# Designing a minibinder for the periplasmic divalent cation tolerance protein of Myceligenerans xiligouense

The surface this binder covers on the periplasmic divalent cation tolerance protein of Myceligenerans xiligouense consists of two helical stretches and their adjoining loops. It mixes leucines and alanines with histidines and charged side chains. The 86-residue binder faces it with a sheet and a helix.

Target sequence: MEGRADPGLVQVTSMFDDEAAALELAEGAVQARLAASAQVEGPITSVYRLEGEIHREREWRLVLKTRPALVDHLVLHVRALHTCDVPEIIVTPIVGAGIEYAAWATGGHDEPTRRTARSPGALS

Starting binder: MSEEEGLRVVSKERDLEDGSSEYAEFSARKKGNRIELTQRFRTADGEEEEVVYTLKVKEDEEEADELYERRVEKLERVVEEWAEEQ

Predicted complex (target, then binder):
């Protein structure tokens, strides 16, 4: 209902075989203001073919939200700090977001509004 | 200052089609069994930041030297590729 046609946000995801590595990249991206927020989810099971064999691996997914202007530098951050030489990095458009969240994520996290000064999550 | 502290810097500036430019830099320093990485950047609209990361290395110093060299080569490659993307 309330989704915006263009919230000014994109999502970047990458996969890790180590939860701590994903968390470190997540924190660095947020500290660098390259991402408004980051989530690490997992463990999940990845299935893929490599060199003729089917692999089943436990992985963690890093999910980052940012503005289009920052996405290339965010991807560079992930590529540079990832332990894999050729990491999976996918950029996905965000077609809608709640108005207050989108305002916070695109600029409000640097200049908090007078409505709520903390992140929109439950963590303080 | 000693080059044997292992400080290496990789940076590039790239021009965009609209006439603006961007800057990306990584530096890497080996400090004993740790590798300290610093990222600096400037976006086309002028946002600048610097972030420092620490990579802990295993106790084997030979592995630390190999990891450091691989990391620097990776940084060079990713920054070069970024600079050539349009």
């Amino acid at each position: 209902m309330e989704g915006r046609a263009d919230p000014g946000l994109v999502q970047v995801t990458s996969m890790f075989d180590d939860e701590a590595a994903a968390l470190e990249l997540a924190e660095g991206a947020v500290q660098a203001r390259l991402a408004a927020s980051a989530q690490v989810e997992g463990p999940i099971t990845s299935v893929y073919r490599l060199e003729g064999e089917i692999h089943r691996e436990r992985e963690w997914r890093l999910v980052l939200k940012t503005r289009p202007a920052l996405v290339d530098h965010l991807v560079l951050h992930v590529r540079a700090l990832h332990t894999c030489d050729v990491p999976e990095i996918i950029v996905t458009p965000i077609v809608g977001a709640g108005i207050e969240y989108a305002a916070w994520a695109t600029g409000g996290h640097d200049e908090p509004t007078r409505r709520t000064a903390r992140s929109p999550g439950a963590l303080s | 200052m000693s080059e044997e502290e292992g400080l290496r810097v990789v940076s590039k500036e790239r021009d965009l089609e609209d006439g603006s430019s961007e800057y990306a830099e990584f530096s890497a320093r080996k400090k004993g069994n740790r590798i300290e990485l610093t990222q600096r950047f400037r976006t086309a609209d002028g946002e600048e930041e610097e972030v420092v990361y620490t990579l802990k290395v295993k106790e084997d110093e030979e592995e630390a030297d190999e990891l450091y060299e691989r990391r620097v080569e990776k940084l060079e490659r990713v920054v070069e590729e970024w600079a050539e993307e349009q």

All structures and effects on binding here come from computation, not experiment. Each step mutates the template, meaning the best design so far, and is compared with it. Mutated positions always belong to the binder.

## Step 1: R to Q at position 42, E to R at 49, V to Y at 78, E to Y at 81

With these four mutations, affinity is predicted to decrease. In the template, strand residue R42 only grazes the target, E49 pairs with target R33, and on the helix V78 packs against target L76, R79 and A80 while E81 pairs with R79. Losing salt bridges may hurt, but the variant has no reliable pose to check.

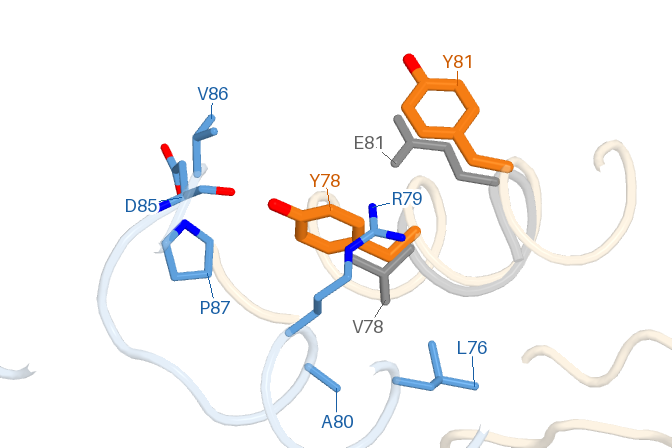
V to Y at 78 and E to Y at 81, overlaid on the earlier pose near target L76, R79 and A80, with old side chains gray, new ones orange and target residues blue. Only one of the repeated predictions is pictured each time, with dashes for its possible hydrogen bonds; the text counts only contacts that most of the models share.

## Step 2: V to I at position 51, W to L at 82

Relative to the template, predicted binding deteriorates sharply. Strand residue V51 rests on target Q31 and A32, and helix residue W82 on target H73 and L76. Leucine offers much less surface than tryptophan, a plausible cause, though the mutations are not separated and the new placement is uncertain.

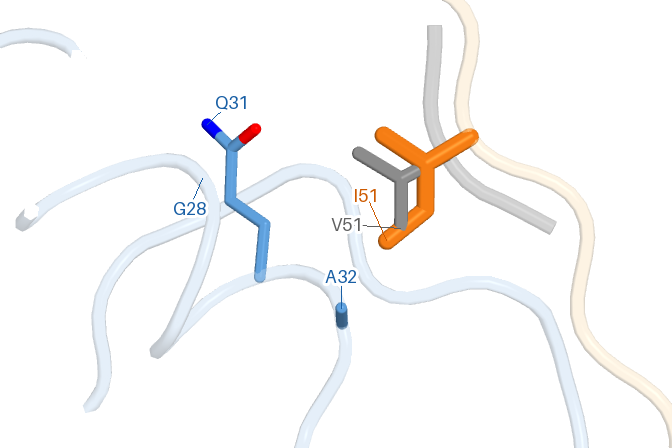
V to I at 51 beside target G28, Q31 and A32.

## Step 3: R to K at position 71, W to K at 82

If you make this pair, predicted binding goes down a long way. Helix residue R71 hydrogen-bonds to the backbone of target A80 and H82. Lysine keeps that charge with less reach, while at 82 it replaces a broad ring with a charged chain. Either could matter, and no dependable pose emerges.

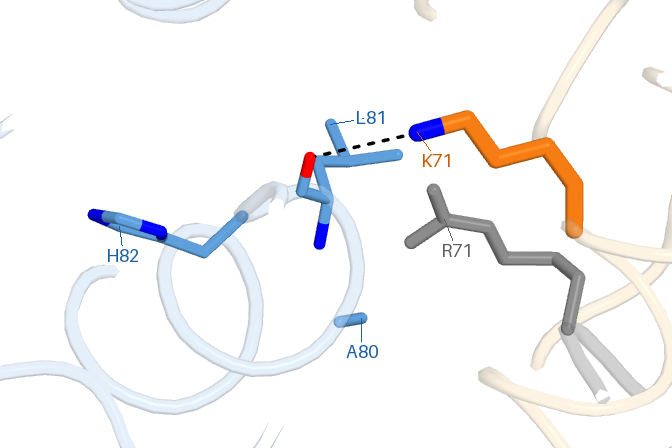
R to K at 71 beside target A80, L81 and H82.

## Step 4: R to A at position 71, V to I at 78

This variant looks like a worse binder than the template in the prediction. Alanine cannot make the arginine's hydrogen bonds, and isoleucine adds bulk where valine meets target L76, R79 and A80. Without a trustworthy pose, the blame stays unassigned.

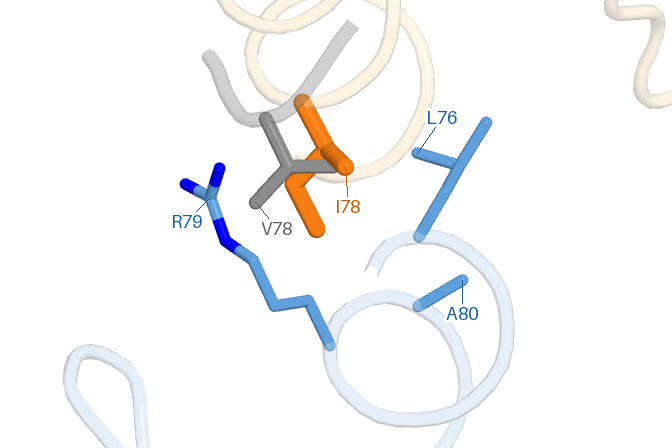
V to I at 78 beside target L76, R79 and A80.

## Step 5: E to R at position 49

Assessed alone, this mutation is predicted to perform like the template. The salt bridge to target R33 goes, but the arginine still packs on R33 and hydrogen-bonds to the backbone of target A32. It also approaches the like charge of target R67. Gains and losses may cancel, and the template stays.

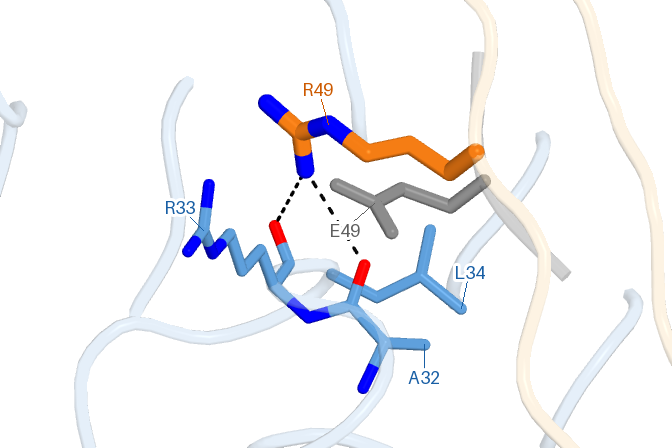
E to R at 49 beside target A32, R33 and L34.

## Step 6: V to W at position 78

With tryptophan here, the modelled binder appears to bind about as tightly. The ring keeps contact with target R79 and A80 but loses L76, and the pose shifts. Binder K74 trades backbone hydrogen bonds for a salt bridge with target D85, while binder E85 loses its bridge to target R79. The bulk seems to be accommodated without benefit, and is not kept.

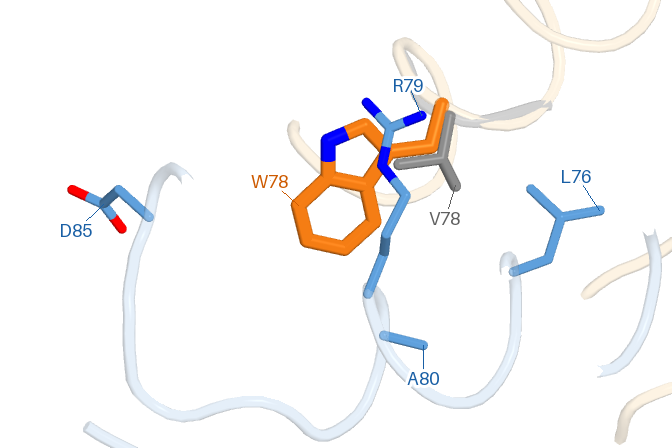
V to W at 78 near target L76, R79, A80 and D85, with the old binder laid onto the new pose.

## Step 7: D to Y at position 45, L to Y at 55

With these two tyrosines, predicted affinity stays put. Loop position 45 exchanges a salt bridge with target R67 for packing on target A69. Strand position 55 goes from brushing target E24 to no lasting contact. That bridge looks replaceable, but neither mutation is carried forward.

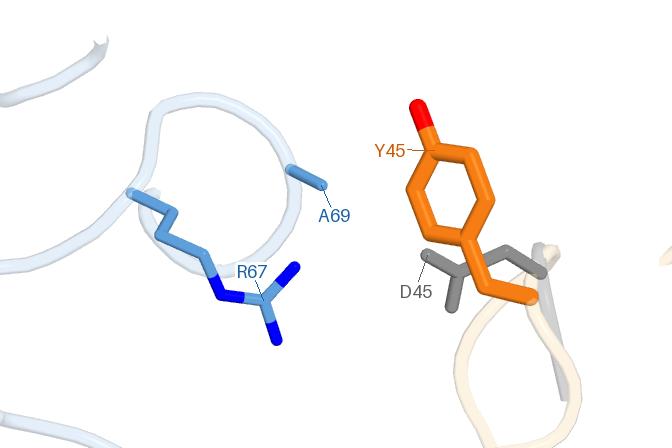
D to Y at 45 beside target R67 and A69.

## Step 8: A to M at position 24, F to Q at 41, T to A at 54, R to V at 71

Against the template, computed binding deteriorates. Binder A24 and T54 hardly reach the target, whereas strand residue F41 packs on target L34 and H73. Glutamine removes that ring, and valine removes R71's hydrogen bonding. Both are reasonable suspects, but the variant cannot be placed with confidence.

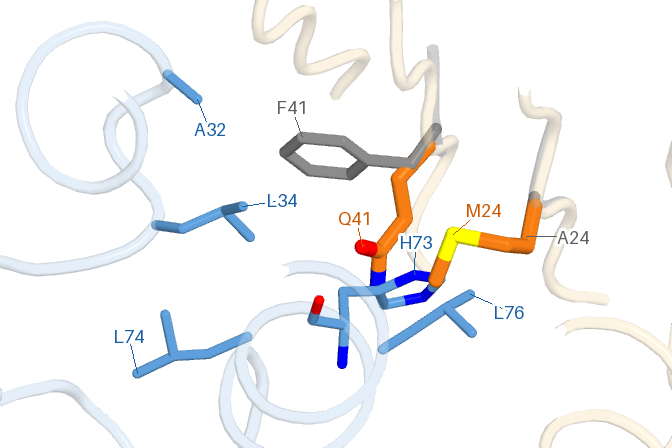
F to Q at 41 and A to M at 24, overlaid on the earlier pose near target L34, H73 and L76.

## Step 9: L to E at position 7, E to R at 49

If you make these two mutations, predicted binding holds level. Loop position 7 has no steady target contact either way. Binder R49 again hydrogen-bonds to the backbone of target A32 and lies against the positive R33, while binder E47 loses its salt bridge to target R67. The template is unchanged.

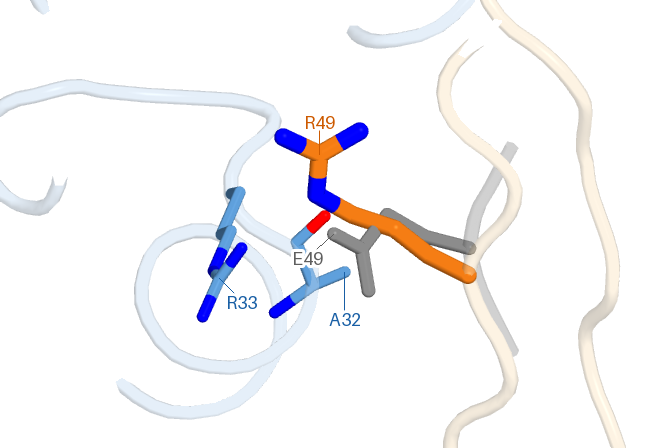
E to R at 49 next to target A32 and R33.

## Step 10: F to Y at position 41

The tyrosine variant looks like a better binder in the prediction. Its ring keeps the packing on target L34 and H73 and adds A32, with a hydrogen bond to the A32 backbone. An unfavorable approach between binder E22 and target D72 also disappears. The hydroxyl probably helps by supplying a polar contact at no cost in packing. This becomes the template.

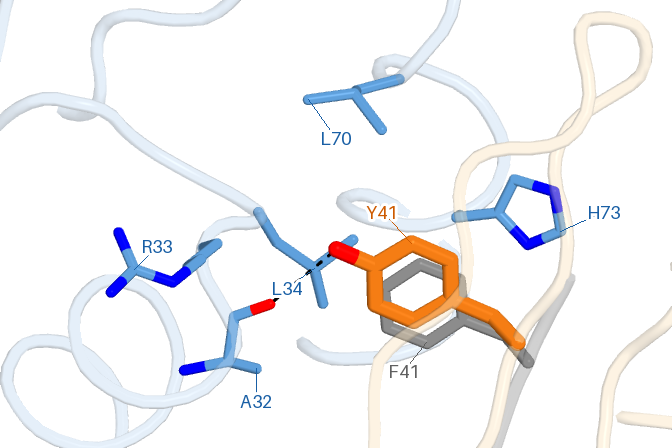
F to Y at 41 among target A32, R33, L34, L70 and H73.

## Step 11: R to K at position 14, Q to M at 39, E to K at 47, V to I at 51

Assessed together, these strand mutations are predicted to outperform the template. K14 keeps the salt bridge to target D72. M39 gives up glutamine's hydrogen bond and packing with target H77 to pack on target L81, and I51 extends valine's contact with target A32 to G28 and Q31. K47 turns a salt bridge with target R67 into a like-charge encounter.

The pose shifts, so that the backbone of binder Y23 hydrogen-bonds to target H73, while binder E22 and Y41 lose their hydrogen bonds to target H73 and A32, respectively. Better nonpolar packing may outweigh the losses, though no mutation is isolated. All four enter the template.

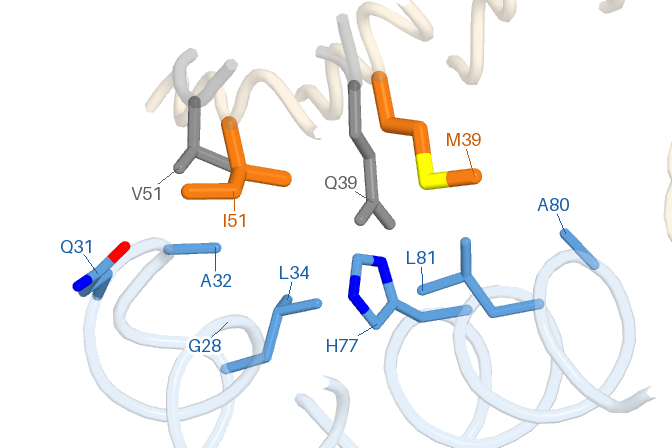
V to I at 51 and Q to M at 39 near target G28, Q31, A32, H77 and L81.

## Step 12: W to F at position 82

With phenylalanine here, the modelled binder appears to bind far less tightly. The smaller ring still touches target L76 but loses H73, and a salt bridge gained between binder D45 and target R67 does not compensate. This single mutation suggests that tryptophan's full breadth matters.

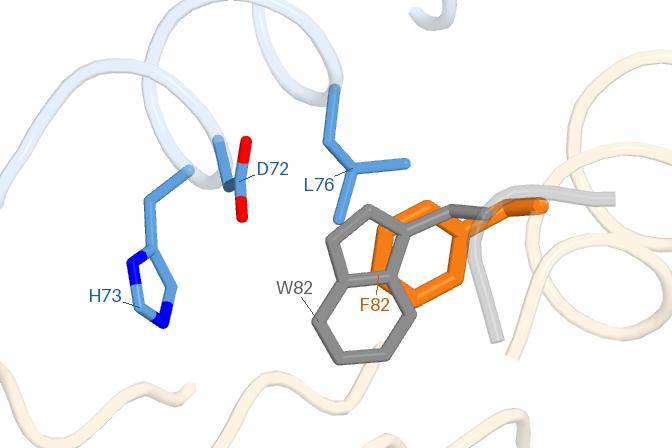
W to F at 82 beside target D72, H73 and L76.

## Step 13: R to N at position 42, W to I at 82

With this pair, affinity is expected to fall steeply. Binder R42 only skims target H73, whereas W82 packs on both H73 and L76. There is no credible new pose, but step 12 makes the missing tryptophan the likelier cause.

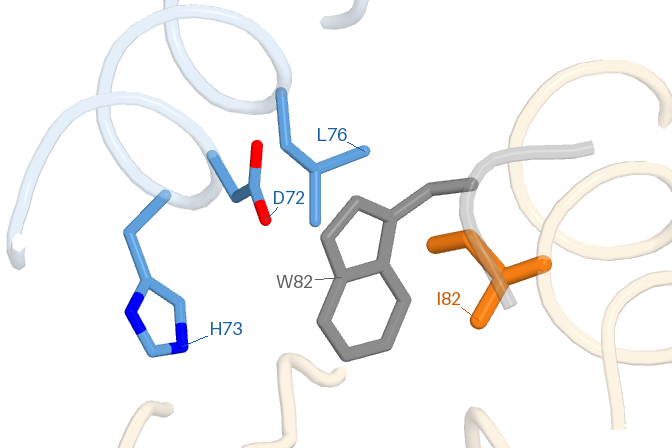
W to I at 82 beside target D72, H73 and L76.

## Step 14: K to R at position 14, E to R at 22, E to Q at 49, E to I at 81

Compared with the template, predicted binding deteriorates badly. Binder K14 pairs with target D72, and strand residue E22 sits near that same acid while packing on target H73. E49 lies on target A32 and R33, and E81 pairs with target R79. Losing three acids may disfavor an arginine-rich surface, but the uncertain pose leaves the cause open.

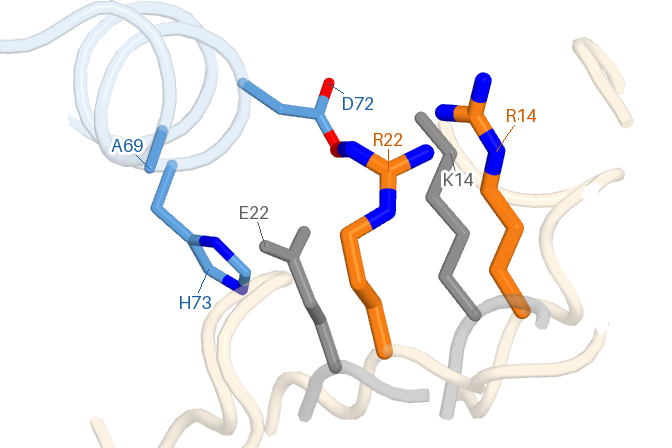
E to R at 22 and K to R at 14 near target A69, D72 and H73.

## Step 15: R to K at position 42

If you make this swap, predicted binding stays where it is. Both side chains are positive and make only glancing contact with target H73, so little changes. The template keeps arginine.

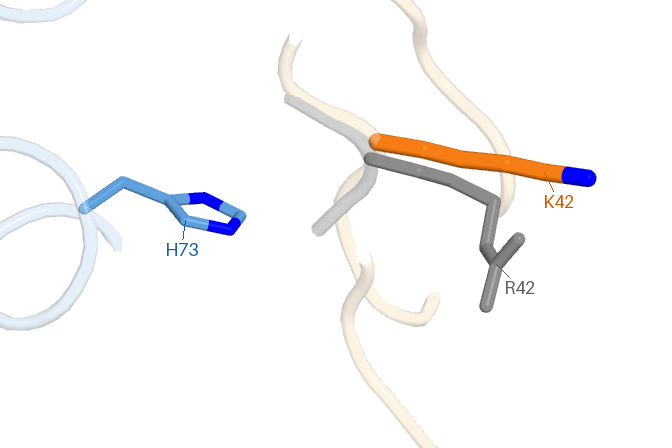
R to K at 42 beside target H73.

## Step 16: E to R at position 49, V to L at 78

This variant is predicted to be a better binder than the template. R49 extends glutamate's packing on target A32 and R33 to L34 and L70, and hydrogen-bonds to the R33 backbone, despite lying near target R67. L78 keeps valine's contacts with target R79 and A80 but loses L76. Arginine at 49 made no difference on the starting design, so the gain could come from leucine, the altered template, or both. The two mutations are kept.

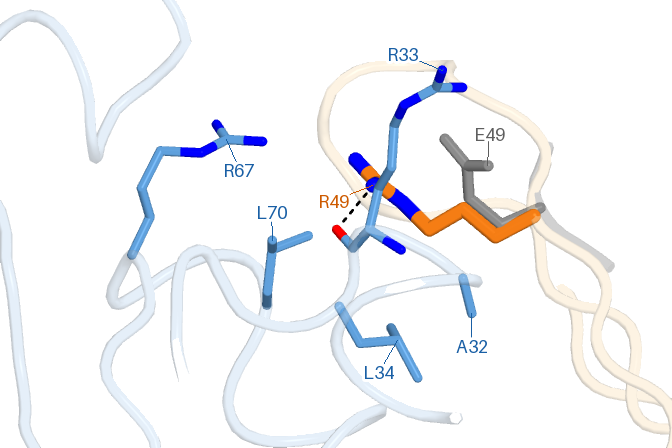
E to R at 49 among target A32, R33, L34, R67 and L70.

## What the target wants from a binder

The best design comes from step 16 and combines the mutations of steps 10, 11 and 16. It has a confidently modelled interface and is predicted to bind far better than the start.

Final binder: MSEEEGLRVVSKEKDLEDGSSEYAEFSARKKGNRIELTMRYRTADGKEREIVYTLKVKEDEEEADELYERRVEKLERLVEEWAEEQ

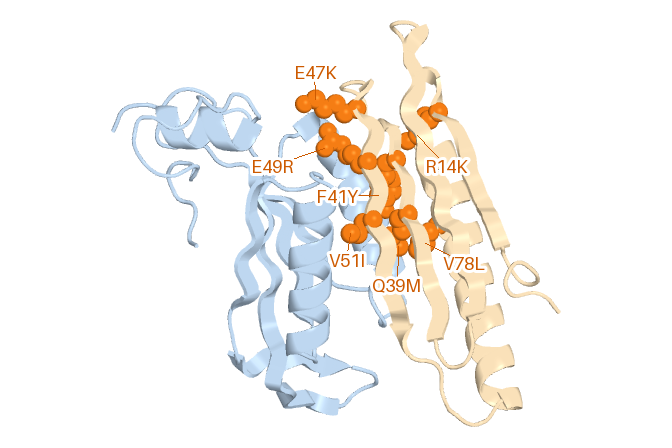
The final complex, with the target pale blue, the binder pale orange and side chains that differ from the start as orange spheres.

The predictions most clearly favor two binder aromatics: W82, spanning target D72, H73 and L76, and Y41, which finally packs on target L34, H73 and H77 and hydrogen-bonds to H77. Around them, the favored design puts nonpolar surface from F26, M39, L75 and L78 against the target patch at L76, A80 and L81, and from I51 and Y53 around target G28.

At the rim, it uses long polar side chains. Binder R49, R71 and K74 hydrogen-bond to target backbone, while binder E81 and D45 pair with target R79 and R67. Charge matching near R67 appears negotiable, and extra bulk at 78 is no gain by itself.

The predictions argue most strongly against shrinking W82. They also counsel caution about replacing R71, E81 or the ring at 41, although those losses occur only alongside other mutations.